The target was the Activator of Hsp90 ATPase homologue 1/2-like C-terminal domain-containing protein from bacteria.

Target sequence: MEYGSIEREIHVEATPEVVYEVISTPEHLREWWPDEAEFEPVPGATGVISFGDTSTPEAHVVPLTVVEADPPRRFSFRWVYDEDAAATPANSLLVTFDLVPSGAGTLLRFTETGFREKGWEAAVLEEQYRDHTSGWDHYLPRLVTYVDRLVSTP

Starting minibinder: MKELRRMTYKELVEELRRRDPEAYREAMERAERMFEEGKEKDYPPGIVRFALVKLLRAILREIRRRKRR

All structures and binding effects described here were predicted by computation, not measured.

## D42S

The first change replaced binder loop residue D42 with serine. The aspartate had formed a salt bridge with target R142 and, through its backbone, a hydrogen bond to target H138. Following D42S, the complex showed impaired predicted binding, and the starting design remained the template for further changes. The variant could not be placed reliably on the target, but serine may have been too small to support the local loop shape.

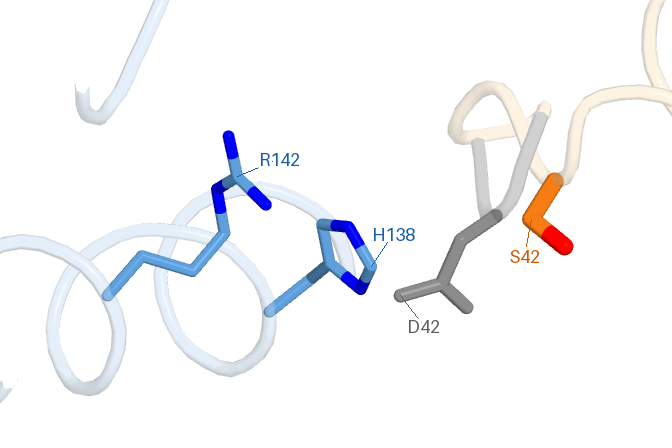
D42S beside target H138 and R142, with the old side chain in gray, the new one in orange and target residues in blue. Each close-up shows one of several predicted models, with close polar atoms joined by dashes; the text goes by what most predictions agree on, which may be fewer bonds.

## K2L

K2, in the binder's N-terminal loop, had paired with target E121 and was changed to leucine. The model indicated that K2L greatly weakened the interface, so lysine was kept. No dependable bound structure emerged. Trading a positive charge for a hydrophobic group was probably costly beside an acidic target loop.

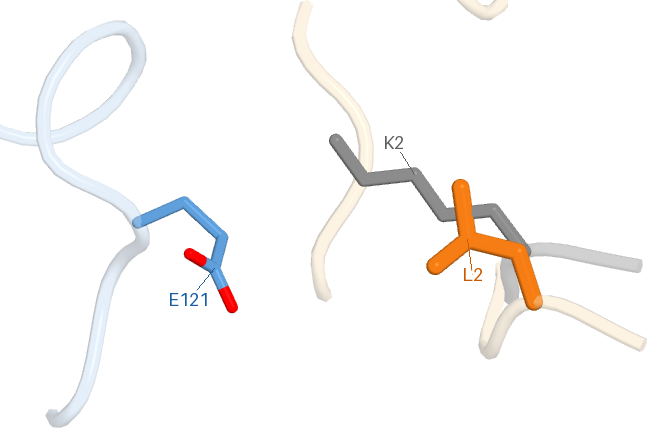
K2L, shown with target E121.

## R6N

In the same binder loop, R6 also formed a salt bridge with target E121, and this variant replaced it with asparagine. Summed up briefly, the prediction for R6N was far better, and the variant became the template. N6 rested against E121 and hydrogen-bonded to its backbone. A short amide gripping the main chain likely fixed the loop more precisely than a long, flexible arginine had.

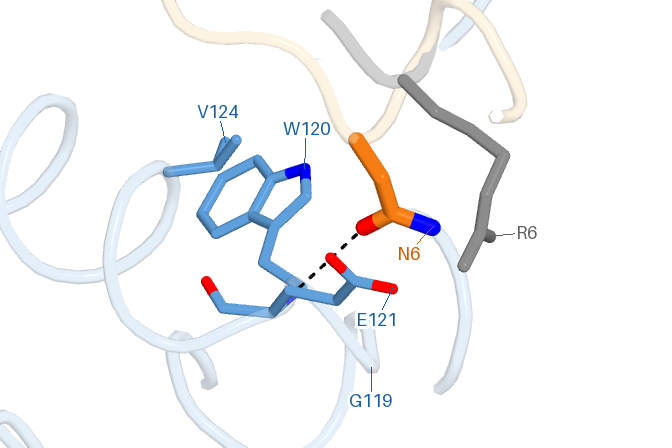
R6N near target G119, W120, E121 and V124.

## I47F

Phenylalanine replaced I47, which lay against target F51 and Y139 from the binder's third helix. With I47F, the binder was expected to bind far worse than the template, and the change was dropped. F47 still met F51 but touched target H60 instead of Y139. The larger, rigid ring apparently did not fit the space that isoleucine filled between the aromatic residues.

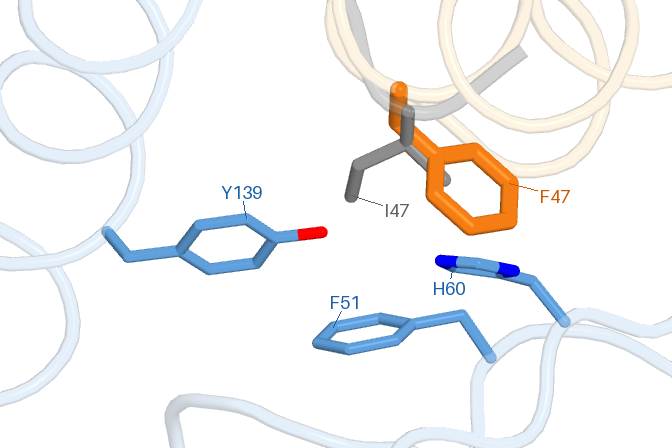
I47F with target F51, H60 and Y139.

## R49G

R49, also in the third helix, formed a salt bridge with target D131 and was changed to glycine. Our model suggested that R49G severely hindered recognition of the target, so arginine stayed. The variant's binding geometry was uncertain. Glycine removed the positive charge and tends to destabilize helices, and either effect could have contributed.

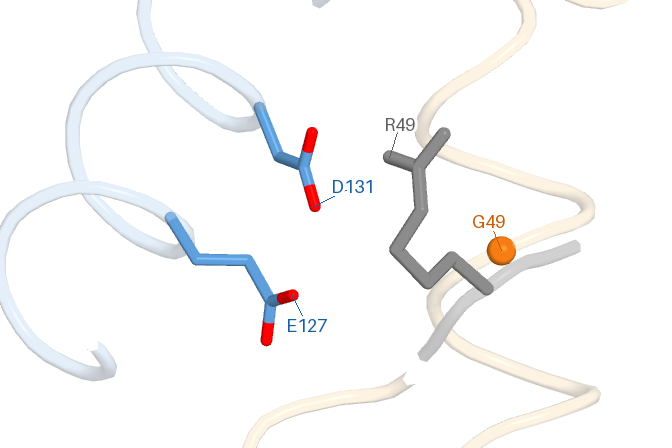
R49G opposite target E127 and D131.

## N6I

Isoleucine was tried in place of binder N6, which lay against target E121 and bonded to its backbone. In the prediction, the N6I variant engaged the target far less strongly than the template did, and N6 was retained. No trustworthy complex was obtained. An isoleucine side chain cannot form hydrogen bonds, so the result supported the idea that the amide's grip on the main chain mattered.

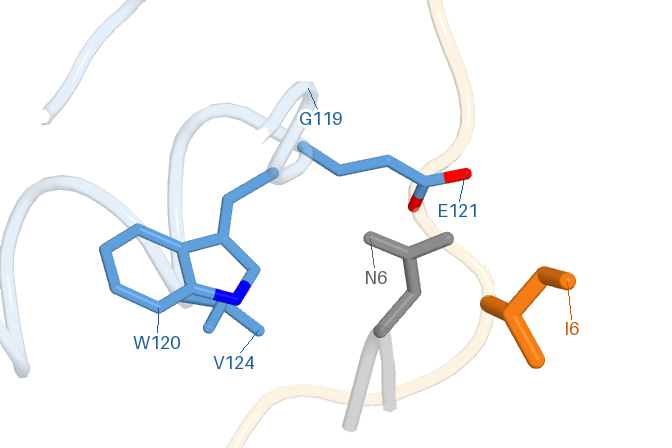
N6I laid onto the earlier design's pose, with target G119, W120, E121 and V124.

## R49K

Binder R49, the partner of target D131, was next changed to lysine. Following R49K, the complex showed essentially unchanged predicted binding, and the template kept arginine. K49 formed salt bridges with target E127 and D131, while binder Y43 gained contact with target F51. The added contacts brought no clear benefit, suggesting that a positive charge here mattered more than which residue supplied it.

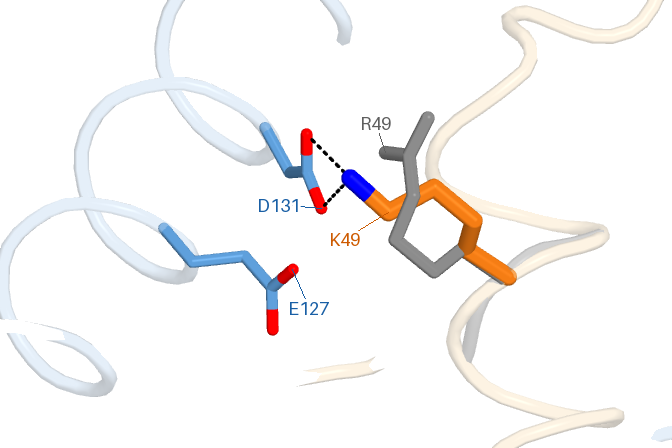
R49K alongside target E127 and D131.

## V53R

V53, a helical turn beyond R49 in the binder, had no persistent contact with the target and was changed to arginine. According to the model, V53R strengthened the interface, and it joined R6N in the template. R53 lay along target E127 and formed salt bridges with E127 and D131. Elsewhere, binder R5 gained a hydrogen bond to the backbone of target G119. The long, basic side chain probably helped by reaching an acidic helix face that valine could not.

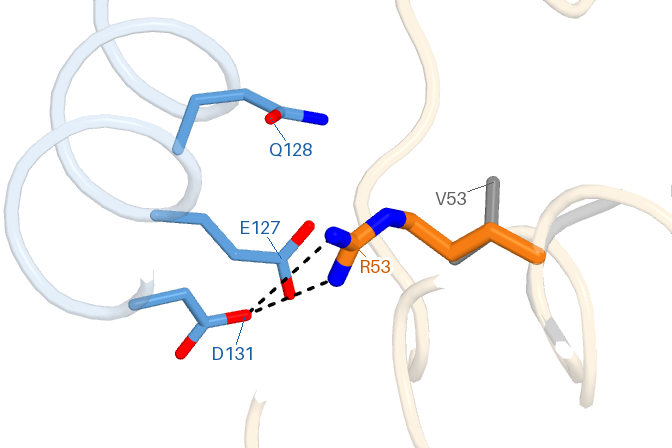
V53R facing target E127, Q128 and D131.

## R49E

This variant reversed the charge of binder R49, which still paired with target D131, by substituting glutamate. In short, R49E was predicted to be far worse, and it was not adopted. E49 sat close to the negative charges of target E127 and D131. Repulsion in place of attraction was the likely cause, consistent with lysine being tolerated here and glycine not.

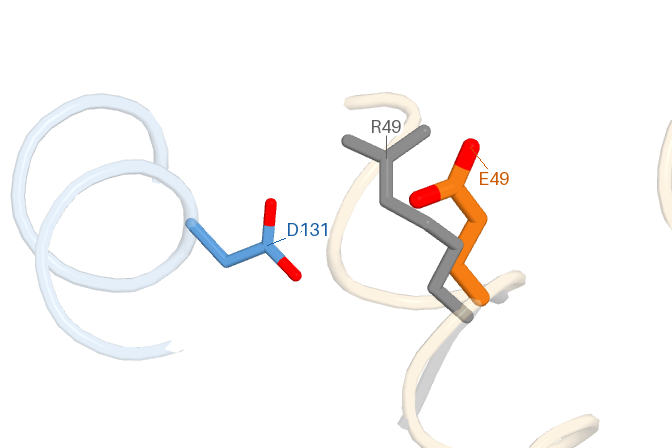
R49E next to target D131.

## F50A

Alanine replaced F50 in the binder's third helix, where the template's ring leaned on target V62. With F50A, the binder was predicted to bind better, and the change was carried forward with R6N and V53R. A50 contacted target H60, while binder Y43 stopped nestling against target G52. The contacts alone did not explain the gain, although a small, helix-favoring residue may have let the helix seat more comfortably.

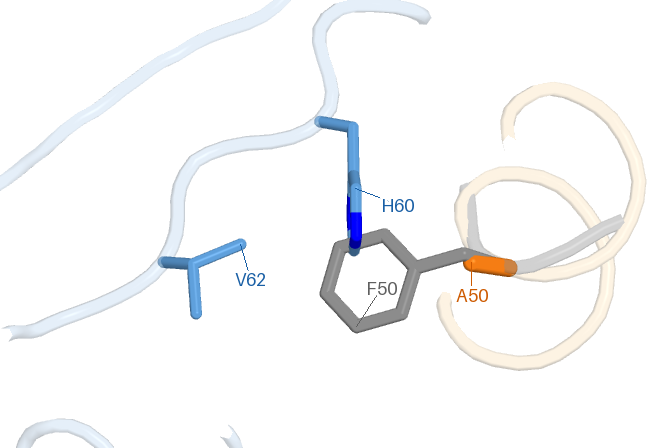
F50A with target H60 and V62.

## R5L

Binder loop residue R5, by now hydrogen-bonded to the backbone of target K118, was changed to leucine. Our model suggested that R5L sharply reduced recognition of the target, and the template stood. The variant had no well-defined bound position, leaving the cause uncertain. A hydrophobic side chain may have been poorly suited to this largely polar loop.

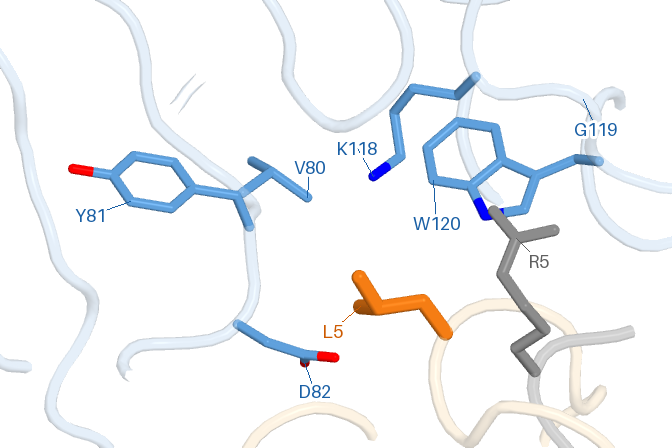
R5L amid target V80, Y81, D82, K118, G119 and W120.

## D42N

Asparagine replaced binder D42, which still held its backbone hydrogen bond to target H138 and its salt bridge with target R142. As modelled, the D42N variant engaged the target about as strongly as the template did, so D42 stayed. N42 kept the backbone bond and lost the salt bridge. Since serine had fared worse in the starting design, an aspartate-like size and shape seemed more important than the charge.

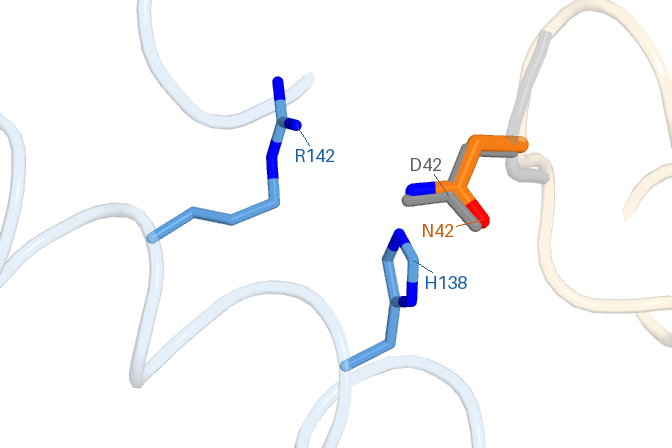
D42N beside target H138 and R142.

## T8F

T8, in the binder's N-terminal loop, sat against target A123, V124 and E127 and was changed to phenylalanine. Following T8F, the complex showed heavily impaired predicted binding, and threonine was kept. The new contacts could not be assigned with confidence. Threonine already lay close to the target helix, so there was probably no room for an aromatic ring.

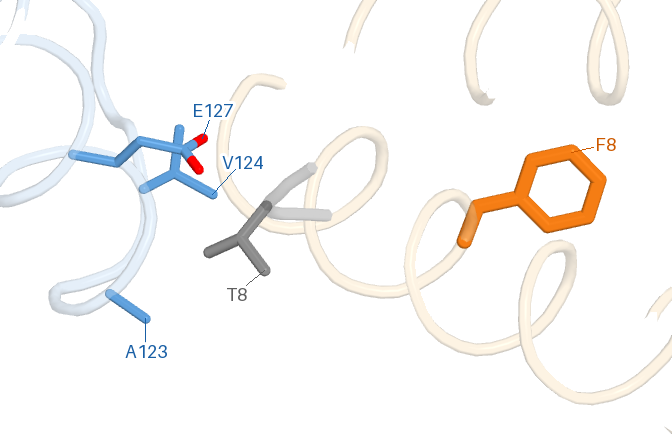
T8F superimposed on the earlier design's pose, with target A123, V124 and E127.

## G46F

G46, in the binder's third helix, only grazed target D131 and was changed to phenylalanine. The model indicated that G46F substantially weakened the interface, so glycine remained. F46 pressed against target D131 and G135, but binder D42 lost its backbone bond to target H138, and binder P44 lost contact with G135. The ring seemed to act as a wedge, making its own contacts while lifting the neighboring loop away.

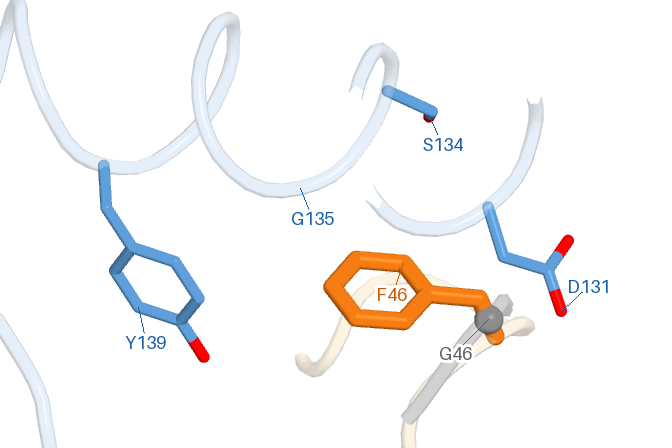
G46F near target D131, S134, G135 and Y139.

## A51R

Arginine replaced A51, a residue of the binder's third helix that touched target H60. In a word, the predicted effect of A51R was neutral, and the template kept alanine. R51 hydrogen-bonded to the backbones of target P57, E58 and A59 and lay across E58, A59 and H60. Why this brought no clear gain was not evident, though the cost of immobilizing and desolvating arginine may have offset the new bonds.

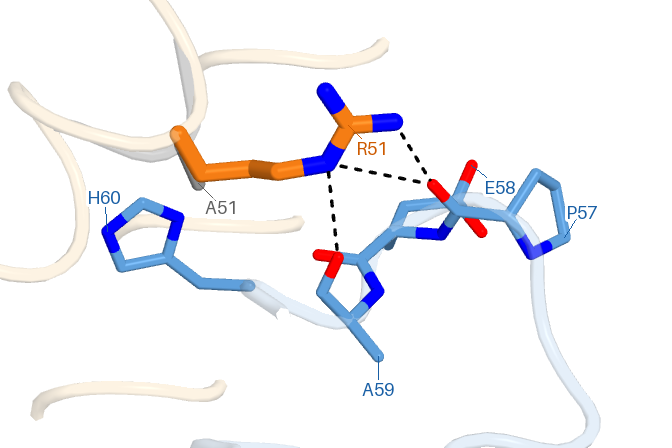
A51R along target P57, E58, A59 and H60.

## N6K

Binder N6, still resting on target E121 and bonded to its backbone, was changed to lysine. With N6K, the binder was expected to bind worse, and asparagine was retained. K6 only brushed target V124, and neighboring binder R5 lost its bond to the backbone of target K118. Together with the arginine and isoleucine results, this suggested that the position suited a short hydrogen-bonding group, despite the nearby negative charge.

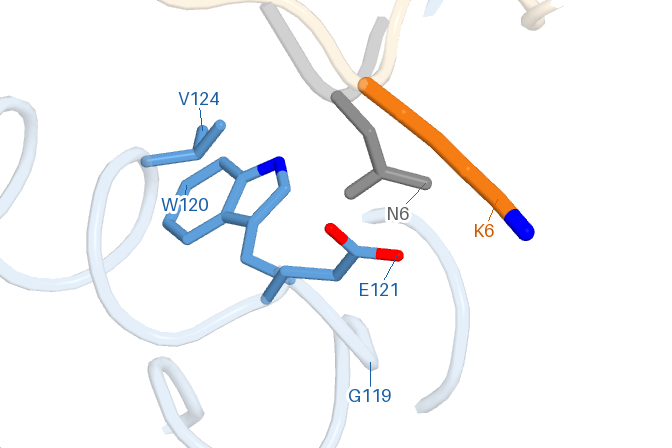
N6K with target G119, W120, E121 and V124.

## R5E

Glutamate replaced binder R5, whose contact was a hydrogen bond to the backbone of target K118. Our model suggested that R5E had little effect on recognition of the target, and R5 stayed in the template. E5 made only faint contact with target W120 and V124. Neither the positive charge nor the K118 bond therefore appeared essential, and the contrast with leucine pointed to polarity as the requirement.

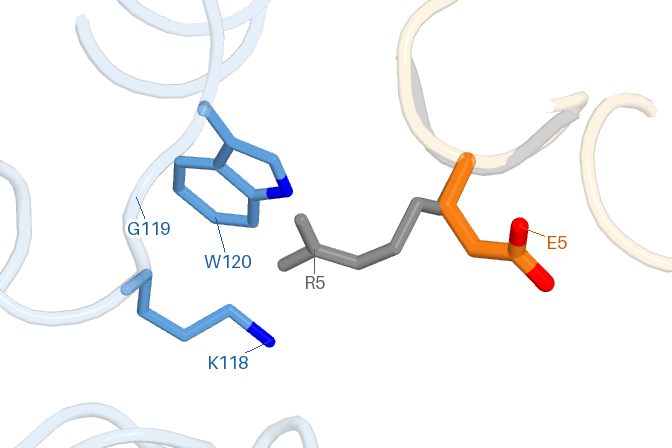
R5E near target K118, G119 and W120.

## K41Y

K41, in the binder's second helix, lay just within reach of target G52 and D53 and was changed to tyrosine. The K41Y variant was predicted to engage the target far less strongly than the template did, and it was set aside. No reliable complex was found, and lysine's light contacts did not explain so large a loss. The ring may have crowded the target loop, or lysine's attraction to D53 may have mattered.

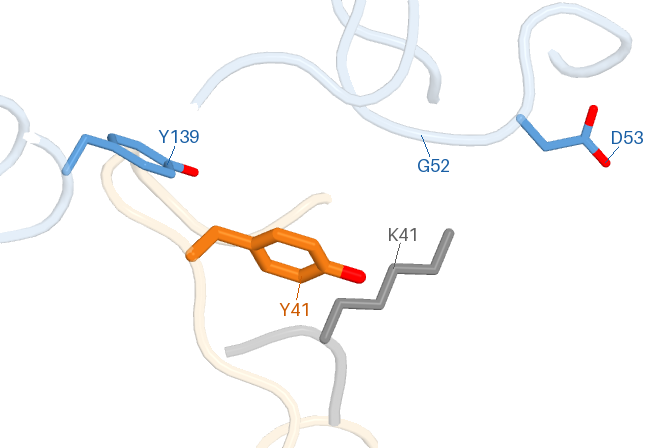
K41Y overlaid on the earlier design's pose, with target G52, D53 and Y139.

## Overall result

The best design combined R6N, F50A and V53R and was predicted to bind far better than the starting minibinder, with a confidently modelled interface.

Final sequence: MKELRNMTYKELVEELRRRDPEAYREAMERAERMFEEGKEKDYPPGIVRAALRKLLRAILREIRRRKRR

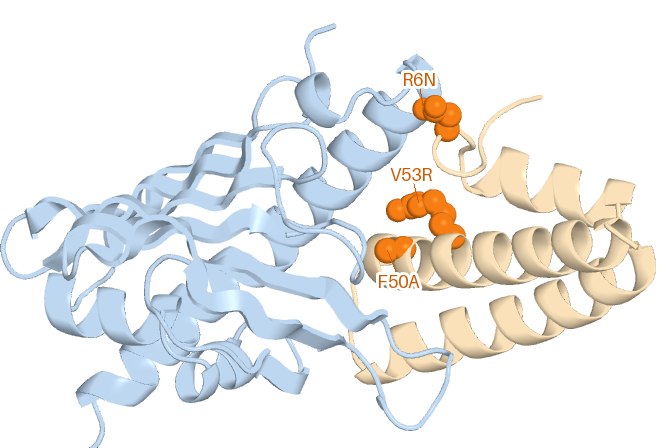
The whole final complex, with the target in pale blue, the binder in pale orange and side chains that differ from the start as orange spheres.

## What the target wanted from a binder

The predictions favored positive charge opposite target E127 and D131, supplied by arginine or lysine at binder position 49 and arginine at 53. In the binder's N-terminal loop, they favored asparagine at 6 to bond with the backbone of target E121, compact threonine at 8, and a polar residue of either charge at 5.

Near the target's aromatic residues, modest size was preferred: isoleucine at binder position 47 against F51 and Y139, and alanine at 50 against H60. Glycine at 46 appeared to let binder D42 and P44 stay close to the target helix carrying G135 and H138. Position 42 accepted aspartate or asparagine, and 51 accepted alanine or arginine. Binder Y9, R30, M34, Y43, P44 and K54 also contacted the target in the final model, but were never varied, so their preferences remained unknown.

The predictions argued against leucine at binder positions 2 and 5, hydrophobic or long basic residues at 6, serine at 42, and glycine or a negative charge at 49. Aromatic rings introduced at 8, 41, 46 and 47 were all strongly disfavored. Extra contacts alone did not ensure better predicted binding, which seemed to depend on side chains matching the local charge and fitting the available space.